# Shaping a helical minibinder against a putative viral methyltransferase

The site on this putative methyltransferase, from a viral metagenome, posed a problem of mixed chemistry. Aliphatic and aromatic side chains lay among charged and polar ones, so a binder had to cover greasy surface without stranding groups that need water or a hydrogen bond.

Target sequence: MPVTFDRVNDFFQDRPFFSMVKGGIGVEVGVFKGYNAINILNHCKPDKLYLVDAYKVYDDGCDLKLVTPTGSIALAVIKQNDWDGVYLETQERLKDFSNVVFVRKDSVDAAMELPDNIDWVYIDGNHSRESVLKDIKAWYPKVKRGGLIGGHDITNPPVHNAVQEWIVENYDSAPIRRIYEDWWVIK

Starting minibinder, 67 residues: SIEAQLEYARSDLRFLELSIPFLKKLKKKNVDEEYKKEKIRDLIKSSKEQIEFLEEFIELLEEYLKQ

Predicted structure:
Amino acid sequence: MPVTFDRVNDFFQDRPFFSMVKGGIGVEVGVFKGYNAINILNHCKPDKLYLVDAYKVYDDGCDLKLVTPTGSIALAVIKQNDWDGVYLETQERLKDFSNVVFVRKDSVDAAMELPDNIDWVYIDGNHSRESVLKDIKAWYPKVKRGGLIGGHDITNPPVHNAVQEWIVENYDSAPIRRIYEDWWVIK
Amino acid sequence: SIEAQLEYARSDLRFLELSIPFLKKLKKKNVDEEYKKEKIRDLIKSSKEQIEFLEEFIELLEEYLKQ
């Protein structure tokens, strides 16, 4: 039976992972301009939200595009000075939320520095197969038992392949859940 | 809405269509680990069953929208 979606609002329709989330300590990997972070803060009300993004020029092969209010931007063409500007703009956009912690580091390094009491992790950074797999492996141990780890863009082939490879390697993991472009596992 | 359900069903179908050839390739890479191969076989079987259901479901939704 296909999963039917209850239409609460555009955020939960586009990012159904977050219909499972209320309160707690959360991590978003891949932040960019912070539009998704604002939705998380407004609709999920986490006790603390870690926003992990290196805000650094992507190496070869990045094909990520981000839809903004003014259109679609290929992340691979963004220069380092522009990334610094995006970081500053995002901090300004989120300045009135007292429960936000920016972690401007590579995702794996950030995972090593954060405590292992996280209620949920949402992976939406570099979509290369290697990066997605590294992110899952780094963040899964940080999630509490009963917590959530998941991400976006599951029908993008590199993302799909990384998630499926991880599932096979972790045969004792809870079954993958999936609605629309979001996937998740309950630890 | 019917349009939203159709969009979601098409996303599910795309995921399953990606998964089967990937899982077959992954099974070959894990030839010496029987437990992993067994899990992969189960995923492939479930995926094929879901594809059949989704193809019929999508046709029904598309027919409904023509009315």

The binder's first helix made most of the contacts, while its second reached the area around target Val168. All structures and effects on binding were computed, not measured, and may be mistaken. Each variant was made from the incumbent, the best design up to that point, and compared with it.

## S19V

Binder Ser19, in the first helix, hydrogen-bonded through its backbone to target His160. Swapping it for valine was predicted to destabilize the complex greatly, and serine stayed. The variant could not be placed reliably on the target. A nonpolar side chain that branches next to the backbone may have fitted badly in this polar spot.

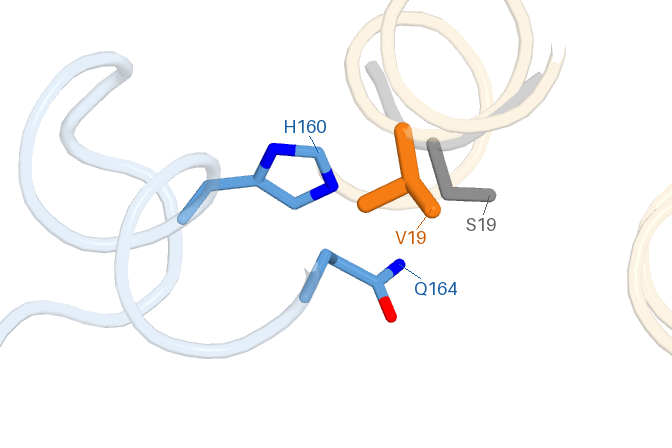
S19V overlaid on the earlier pose, with the old side chain in gray, the new one in orange, and target His160 and Gln164 in blue. Throughout, dashed lines are the polar contacts of just the one model drawn; the description keeps to bonds found in a majority of the models.

## I40L

In the second helix, binder Ile40 rested against target Val168. Leucine there left predicted stability about the same and was not kept. It found no lasting contact, and the binder shifted, bringing its Phe15 against target Ile176 but losing hydrogen bonds to target His160 and Ile167. The gains and losses may have cancelled.

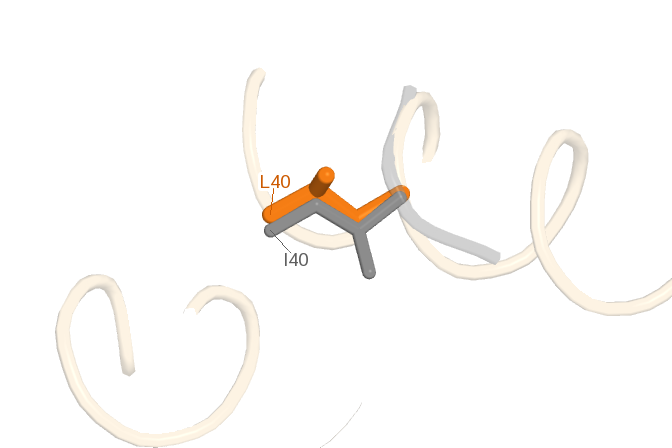
I40L, with the old binder overlaid on the new pose and no target residue near enough to draw.

## E7I

Binder Glu7, early in the first helix, lay against target Tyr180 and hydrogen-bonded to it. The swap to isoleucine was predicted to stabilize the complex greatly, and this variant became the incumbent.

Ile7 touched target Val3, Thr4 and Phe5 as well as Tyr180. The binder moved, giving up hydrogen bonds to target His160 and Ile167 and a contact with Asn161. Burying a largely nonpolar patch under a hydrocarbon side chain probably outweighed those losses, since exposed hydrogen bonds must compete with water.

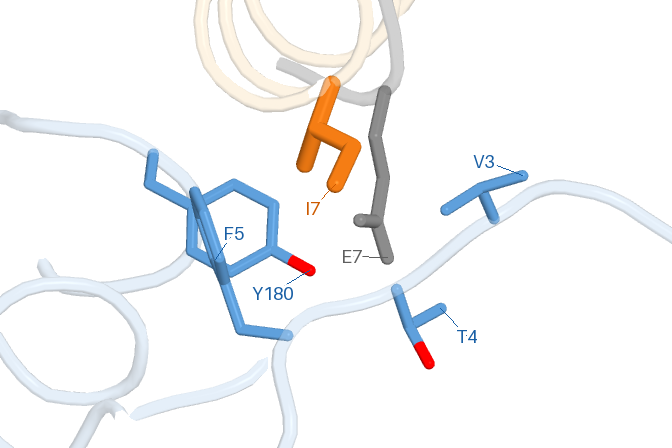
E7I with target Val3, Thr4, Phe5 and Tyr180.

## Y8F

This swap removed the hydroxyl of binder Tyr8, a residue that contacted target Phe5, Ile179 and Tyr180 and hydrogen-bonded to the backbone of target Gln13. It was predicted to destabilize the complex and was dropped. The phenylalanine touched only target Gln13 and Tyr180, with no hydrogen bond, suggesting that the hydroxyl had helped seat the ring.

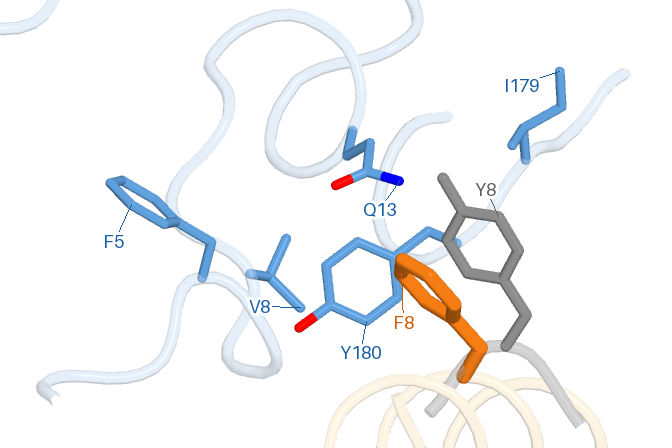
Y8F among target Phe5, Val8, Gln13, Ile179 and Tyr180.

## R14H and S19R

Binder Arg14, which lay on target Thr155 and bonded to its backbone, became histidine. Binder Ser19, by then only grazing target His160 and Gln164, became arginine. Together they were predicted to destabilize the complex severely, and neither was kept. No dependable pose emerged. Lost reach at position 14 or crowding at 19 could have been responsible.

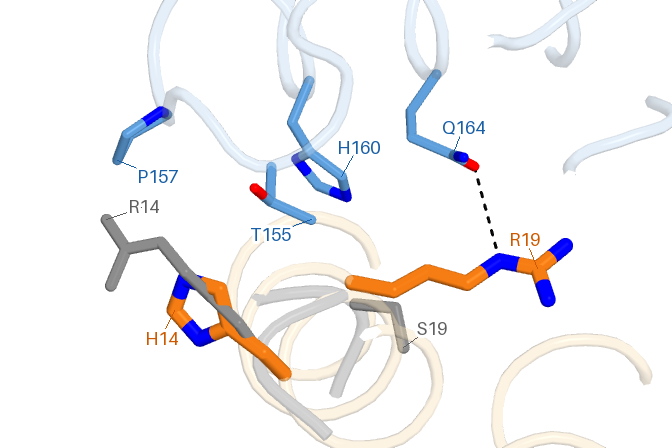
R14H and S19R with target Thr155, Pro157, His160 and Gln164.

## F15Y and L18S

Midway along the first helix, binder Phe15 contacted target Ile154, His160, Ile176 and Arg178, while binder Leu18 covered target Thr155, Pro157 and His160. Changing them to tyrosine and serine brought a large predicted destabilization, so the incumbent stood. The binder's placement became uncertain. Both swaps added polarity at the center of the interface, which probably disrupted its packing.

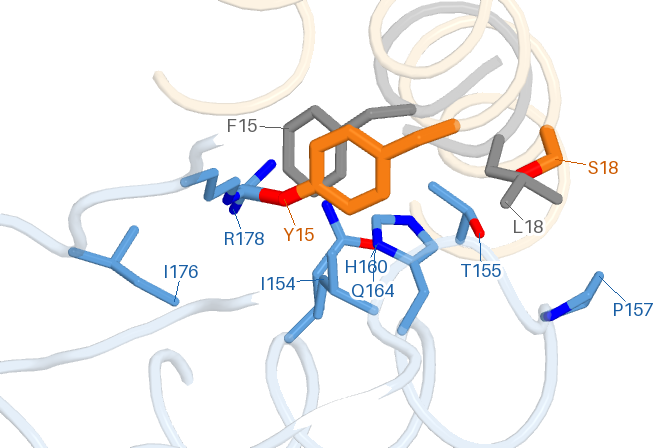
F15Y and L18S with target residues including Ile154, Pro157, His160 and Arg178.

## F22L

Leucine replaced binder Phe22, whose ring spanned target His160, Gln164, Glu165 and Val168. The complex was predicted to be about as stable as before, and phenylalanine remained. Leu22 met target Asn161 and Gln164. Binder Phe15 and Ser19 also engaged target Gln164, and binder Leu26 reached target Glu165, so neighbors apparently compensated for the smaller side chain.

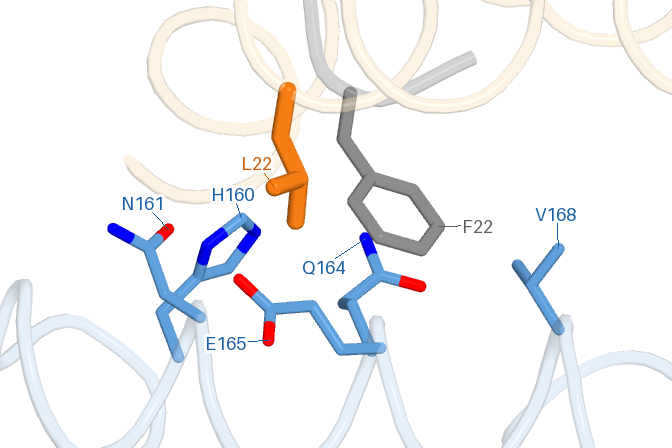
F22L beside target His160, Asn161, Gln164, Glu165 and Val168.

## F15K and S19V

Lysine replaced binder Phe15 amid target Ile154, His160, Ile176 and Arg178, and valine replaced binder Ser19, which brushed target His160 and Gln164. The pair was predicted to destabilize the complex strongly and was discarded. There was no trustworthy pose. A positive charge near target Arg178 could be unfavorable, but S19V had already fared badly alone, leaving lysine's share unknown.

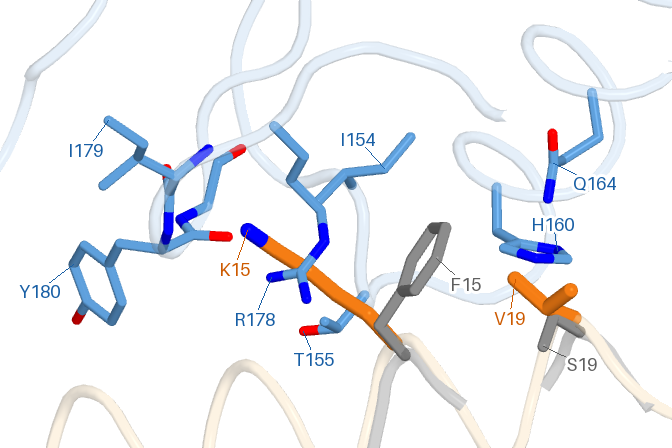
F15K and S19V overlaid on the earlier pose, with target residues including Ile154, His160, Gln164 and Arg178.

## I7E and L43I

Binder Ile7, against target Val3, Thr4, Phe5 and Tyr180, reverted to glutamate. Binder Leu43, a second-helix residue without a consistent contact, became isoleucine. Predicted to destabilize the complex, the swaps were set aside.

Glu7 touched target Val3 and hydrogen-bonded to its backbone and to target Tyr180. Binder Tyr8 gained packing against target Gln13, while binder Ile43 found no partner. The result fitted the earlier preference for isoleucine over glutamate at position 7, although L43I may have contributed.

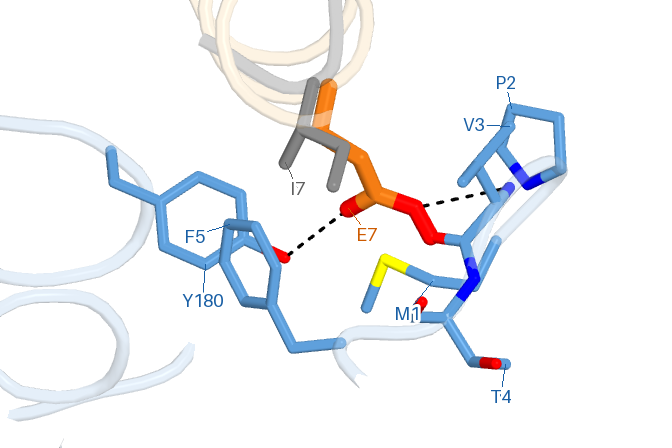
I7E with target Met1 through Phe5 and Tyr180.

## I7F and Y8I

Phenylalanine replaced binder Ile7 on target Val3, Thr4, Phe5 and Tyr180, and isoleucine replaced binder Tyr8, which engaged target Phe5, Gln13, Ile179 and Tyr180. The prediction was a much less stable complex, and the incumbent held.

In a shifted pose, binder Phe7 touched target Val3, Val8 and Tyr180, but binder Ile8 reached only Tyr180. Binder Leu18 also left target Pro157. New hydrogen bonds from binder Asp12 and Ser19 apparently could not repay the lost packing and the lost bond to target Gln13.

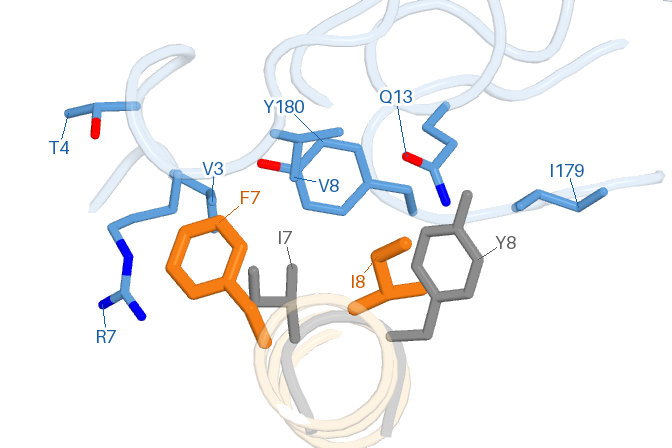
I7F and Y8I with target residues including Val3, Val8, Gln13 and Tyr180.

## A4I and L16H

In the first helix, binder Ala4, touching target Phe5, became isoleucine, and binder Leu16, with no persistent contact, became histidine. These swaps were predicted to stabilize the complex, and both were carried forward.

Ile4 lay against target Val8 and Gln13, and His16 hydrogen-bonded to target Arg178. As the binder resettled, its Ile7 reached target Val8, its Ser19 bonded to target Gln164, and its Phe22 regained target Asn161. The benefit could have come from added packing, the new polar bonds or both.

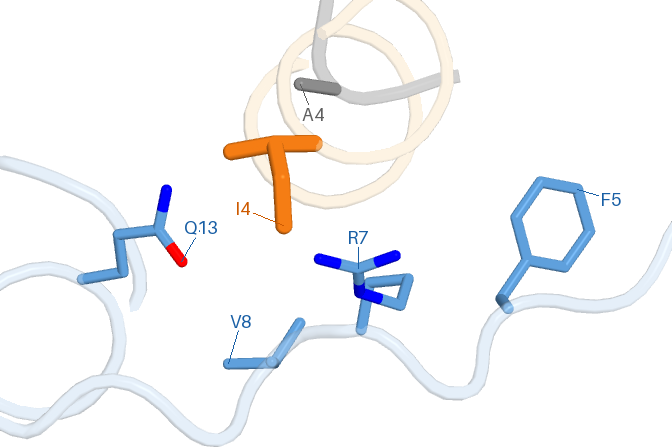
A4I near target Phe5, Arg7, Val8 and Gln13.

## F15W and S19E

Binder Phe15, against target Ile154, His160, Gln164 and Arg178, grew to tryptophan. Binder Ser19, hydrogen-bonded to target His160 and Gln164, became glutamate. The combination was predicted to destabilize the complex and was not adopted.

Trp15 kept those partners except Gln164, and Glu19 bonded to both of serine's. However, binder His16 lost its bond to target Arg178, binder Phe22 traded target Asn161 for Val168, and binder Ile40 left that valine. The extra bulk may have disturbed the surrounding fit.

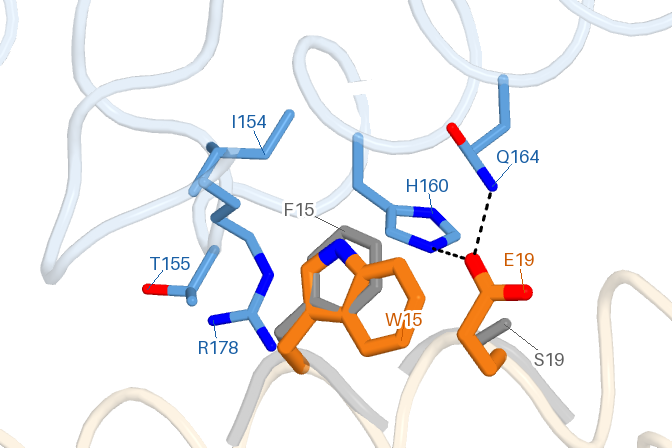
F15W and S19E with target Ile154, Thr155, His160, Gln164 and Arg178.

## R10K

Binder Arg10, in the first helix, had no regular partner on the target. Lysine made essentially no difference to predicted stability, so arginine stayed. The new residue was equally unengaged, and keeping the charge probably left little to change.

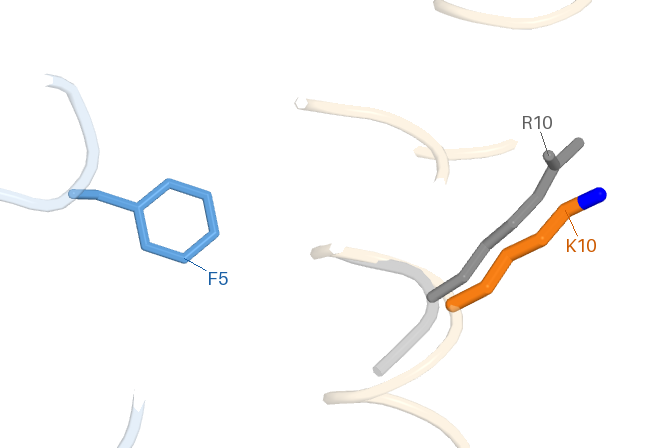
R10K with target Phe5.

## Y8R and L18E

Arginine replaced binder Tyr8, which bonded to target Gln13 and lay on Ile179 and Tyr180. Glutamate replaced binder Leu18 over target Thr155, Pro157 and His160. A large destabilization was predicted, and both were rejected. No reliable pose was available to explain it, but putting charges into packed positions likely carried a cost in shedding water.

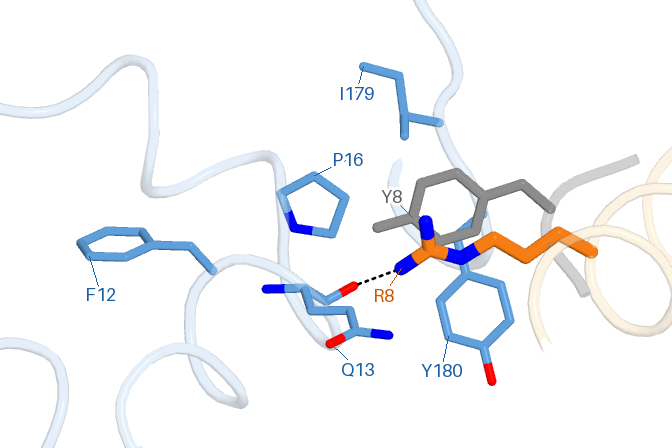
Y8R with target Phe12, Gln13, Pro16, Ile179 and Tyr180.

## I7E and S19V

Binder Ile7, by then on target Val8 and Tyr180, became glutamate, while binder Ser19, bonded to target His160 and Gln164, became valine. This was predicted to destabilize the complex sharply, leaving the incumbent in place. The binding geometry was unresolved. Both residues had been disfavored in single-swap comparisons, so both plausibly contributed.

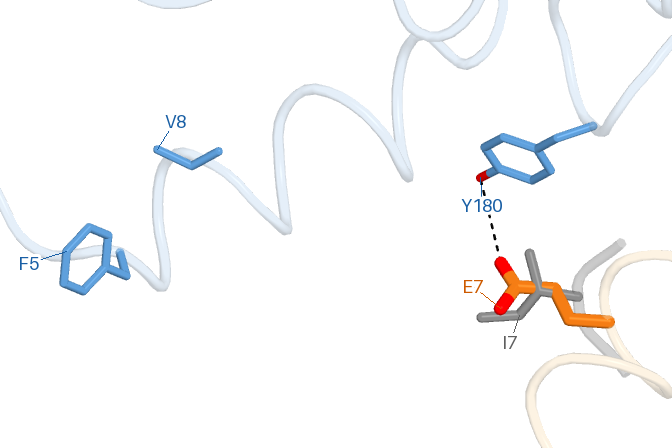
I7E beside target Phe5, Val8 and Tyr180.

## L18F and S19E

This variant put phenylalanine at binder Leu18, over target Thr155, Pro157 and His160, and glutamate at binder Ser19, bonded to target His160 and Gln164. Predicted stability fell steeply, and the variant was dropped. It had no convincing pose. Glu19 had allowed one alongside F15W, which hinted that the ring at 18, or the two enlargements together, crowded target His160.

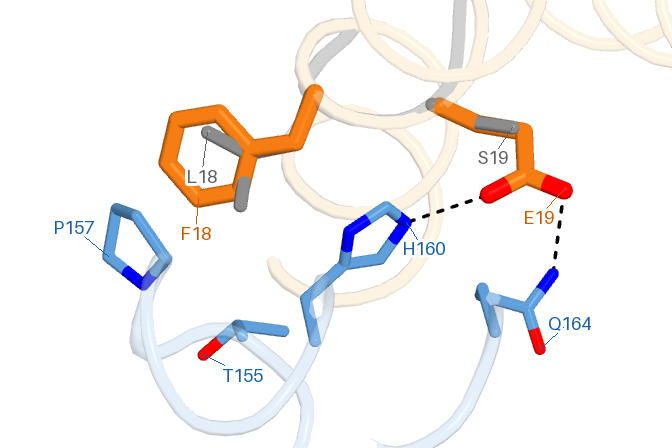
L18F and S19E with target Thr155, Pro157, His160 and Gln164.

## L18E and K39L

Glutamate replaced binder Leu18 on target Thr155, Pro157 and His160, and leucine replaced binder Lys39, which touched target Tyr171 from the second helix. The swaps were predicted to destabilize the complex greatly and went no further. Contacts could not be assigned. Every variant lacking Leu18 had fared similarly, casting suspicion on L18E, though position 18 was never changed alone.

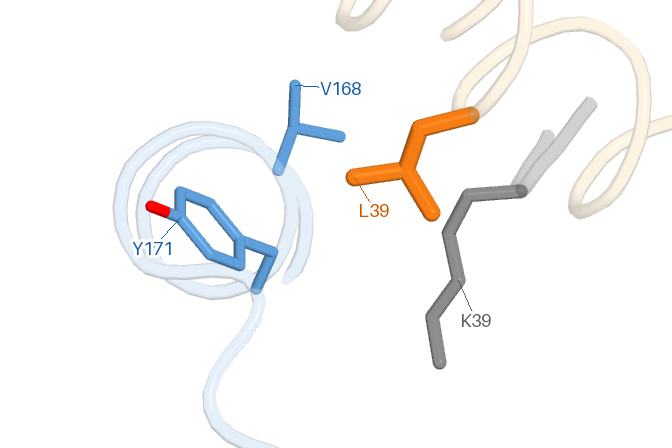
K39L near target Val168 and Tyr171.

## K37V and L43M

In the second helix, binder Lys37, without a lasting contact, became valine, and binder Leu43, just skimming target Val168, became methionine. The pair was predicted to stabilize the complex and gave the new incumbent. Met43 settled against target Val168, perhaps through its longer, flexible side chain. Binder Val37 still had no partner, but an indirect contribution could not be excluded.

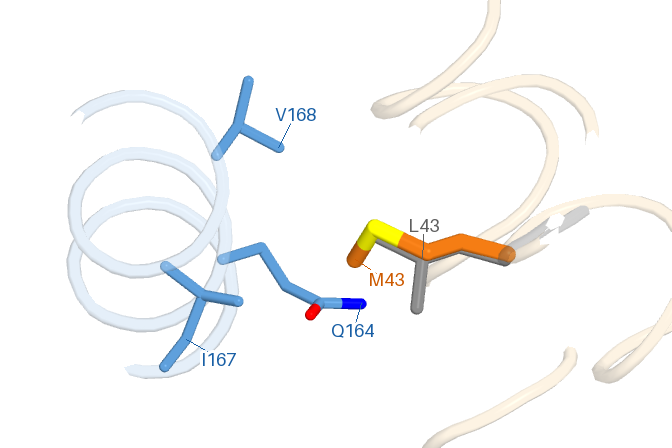
L43M with target Gln164, Ile167 and Val168.

## The resulting design

The best design overall carried A4I, E7I, L16H, K37V and L43M. It was predicted to form a far more stable complex than the starting binder, with a confidently modelled interface.

Final sequence: SIEIQLIYARSDLRFHELSIPFLKKLKKKNVDEEYKVEKIRDMIKSSKEQIEFLEEFIELLEEYLKQ

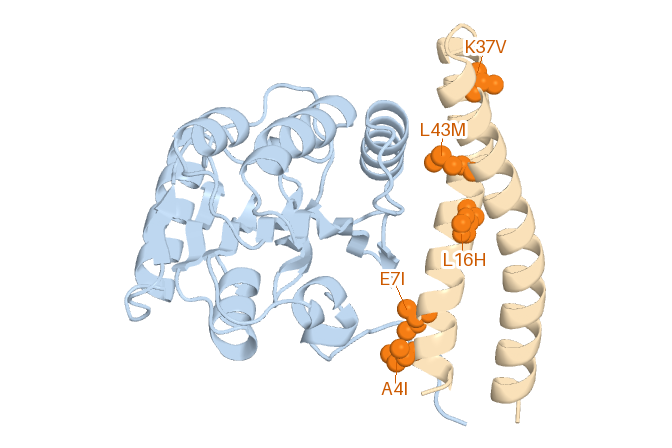
The final complex, with the target pale blue, the binder pale orange and side chains changed from the start as orange spheres.

## What this target wants from a binder

The predictions favored a first helix with isoleucine at 7 and tyrosine at 8 around target Tyr180, followed by phenylalanine at 15, leucine at 18 and a small, polar serine at 19 around target His160. Binder Ser11 and Asp12, never varied, supplied bonds to target Tyr180, Glu181 and Arg178. Binder position 22 accepted phenylalanine or leucine.

At the binder's edges, Ile4 with His16 and Val37 with Met43 were favored as pairs, adding nonpolar contact with target Gln13 and Val168 and a hydrogen bond to target Arg178. The predictions argued against glutamate at binder position 7, removing the hydroxyl at 8 and valine at 19. On the evidence of paired swaps only, they also discouraged added charge, polarity or bulk across binder positions 15, 18 and 19.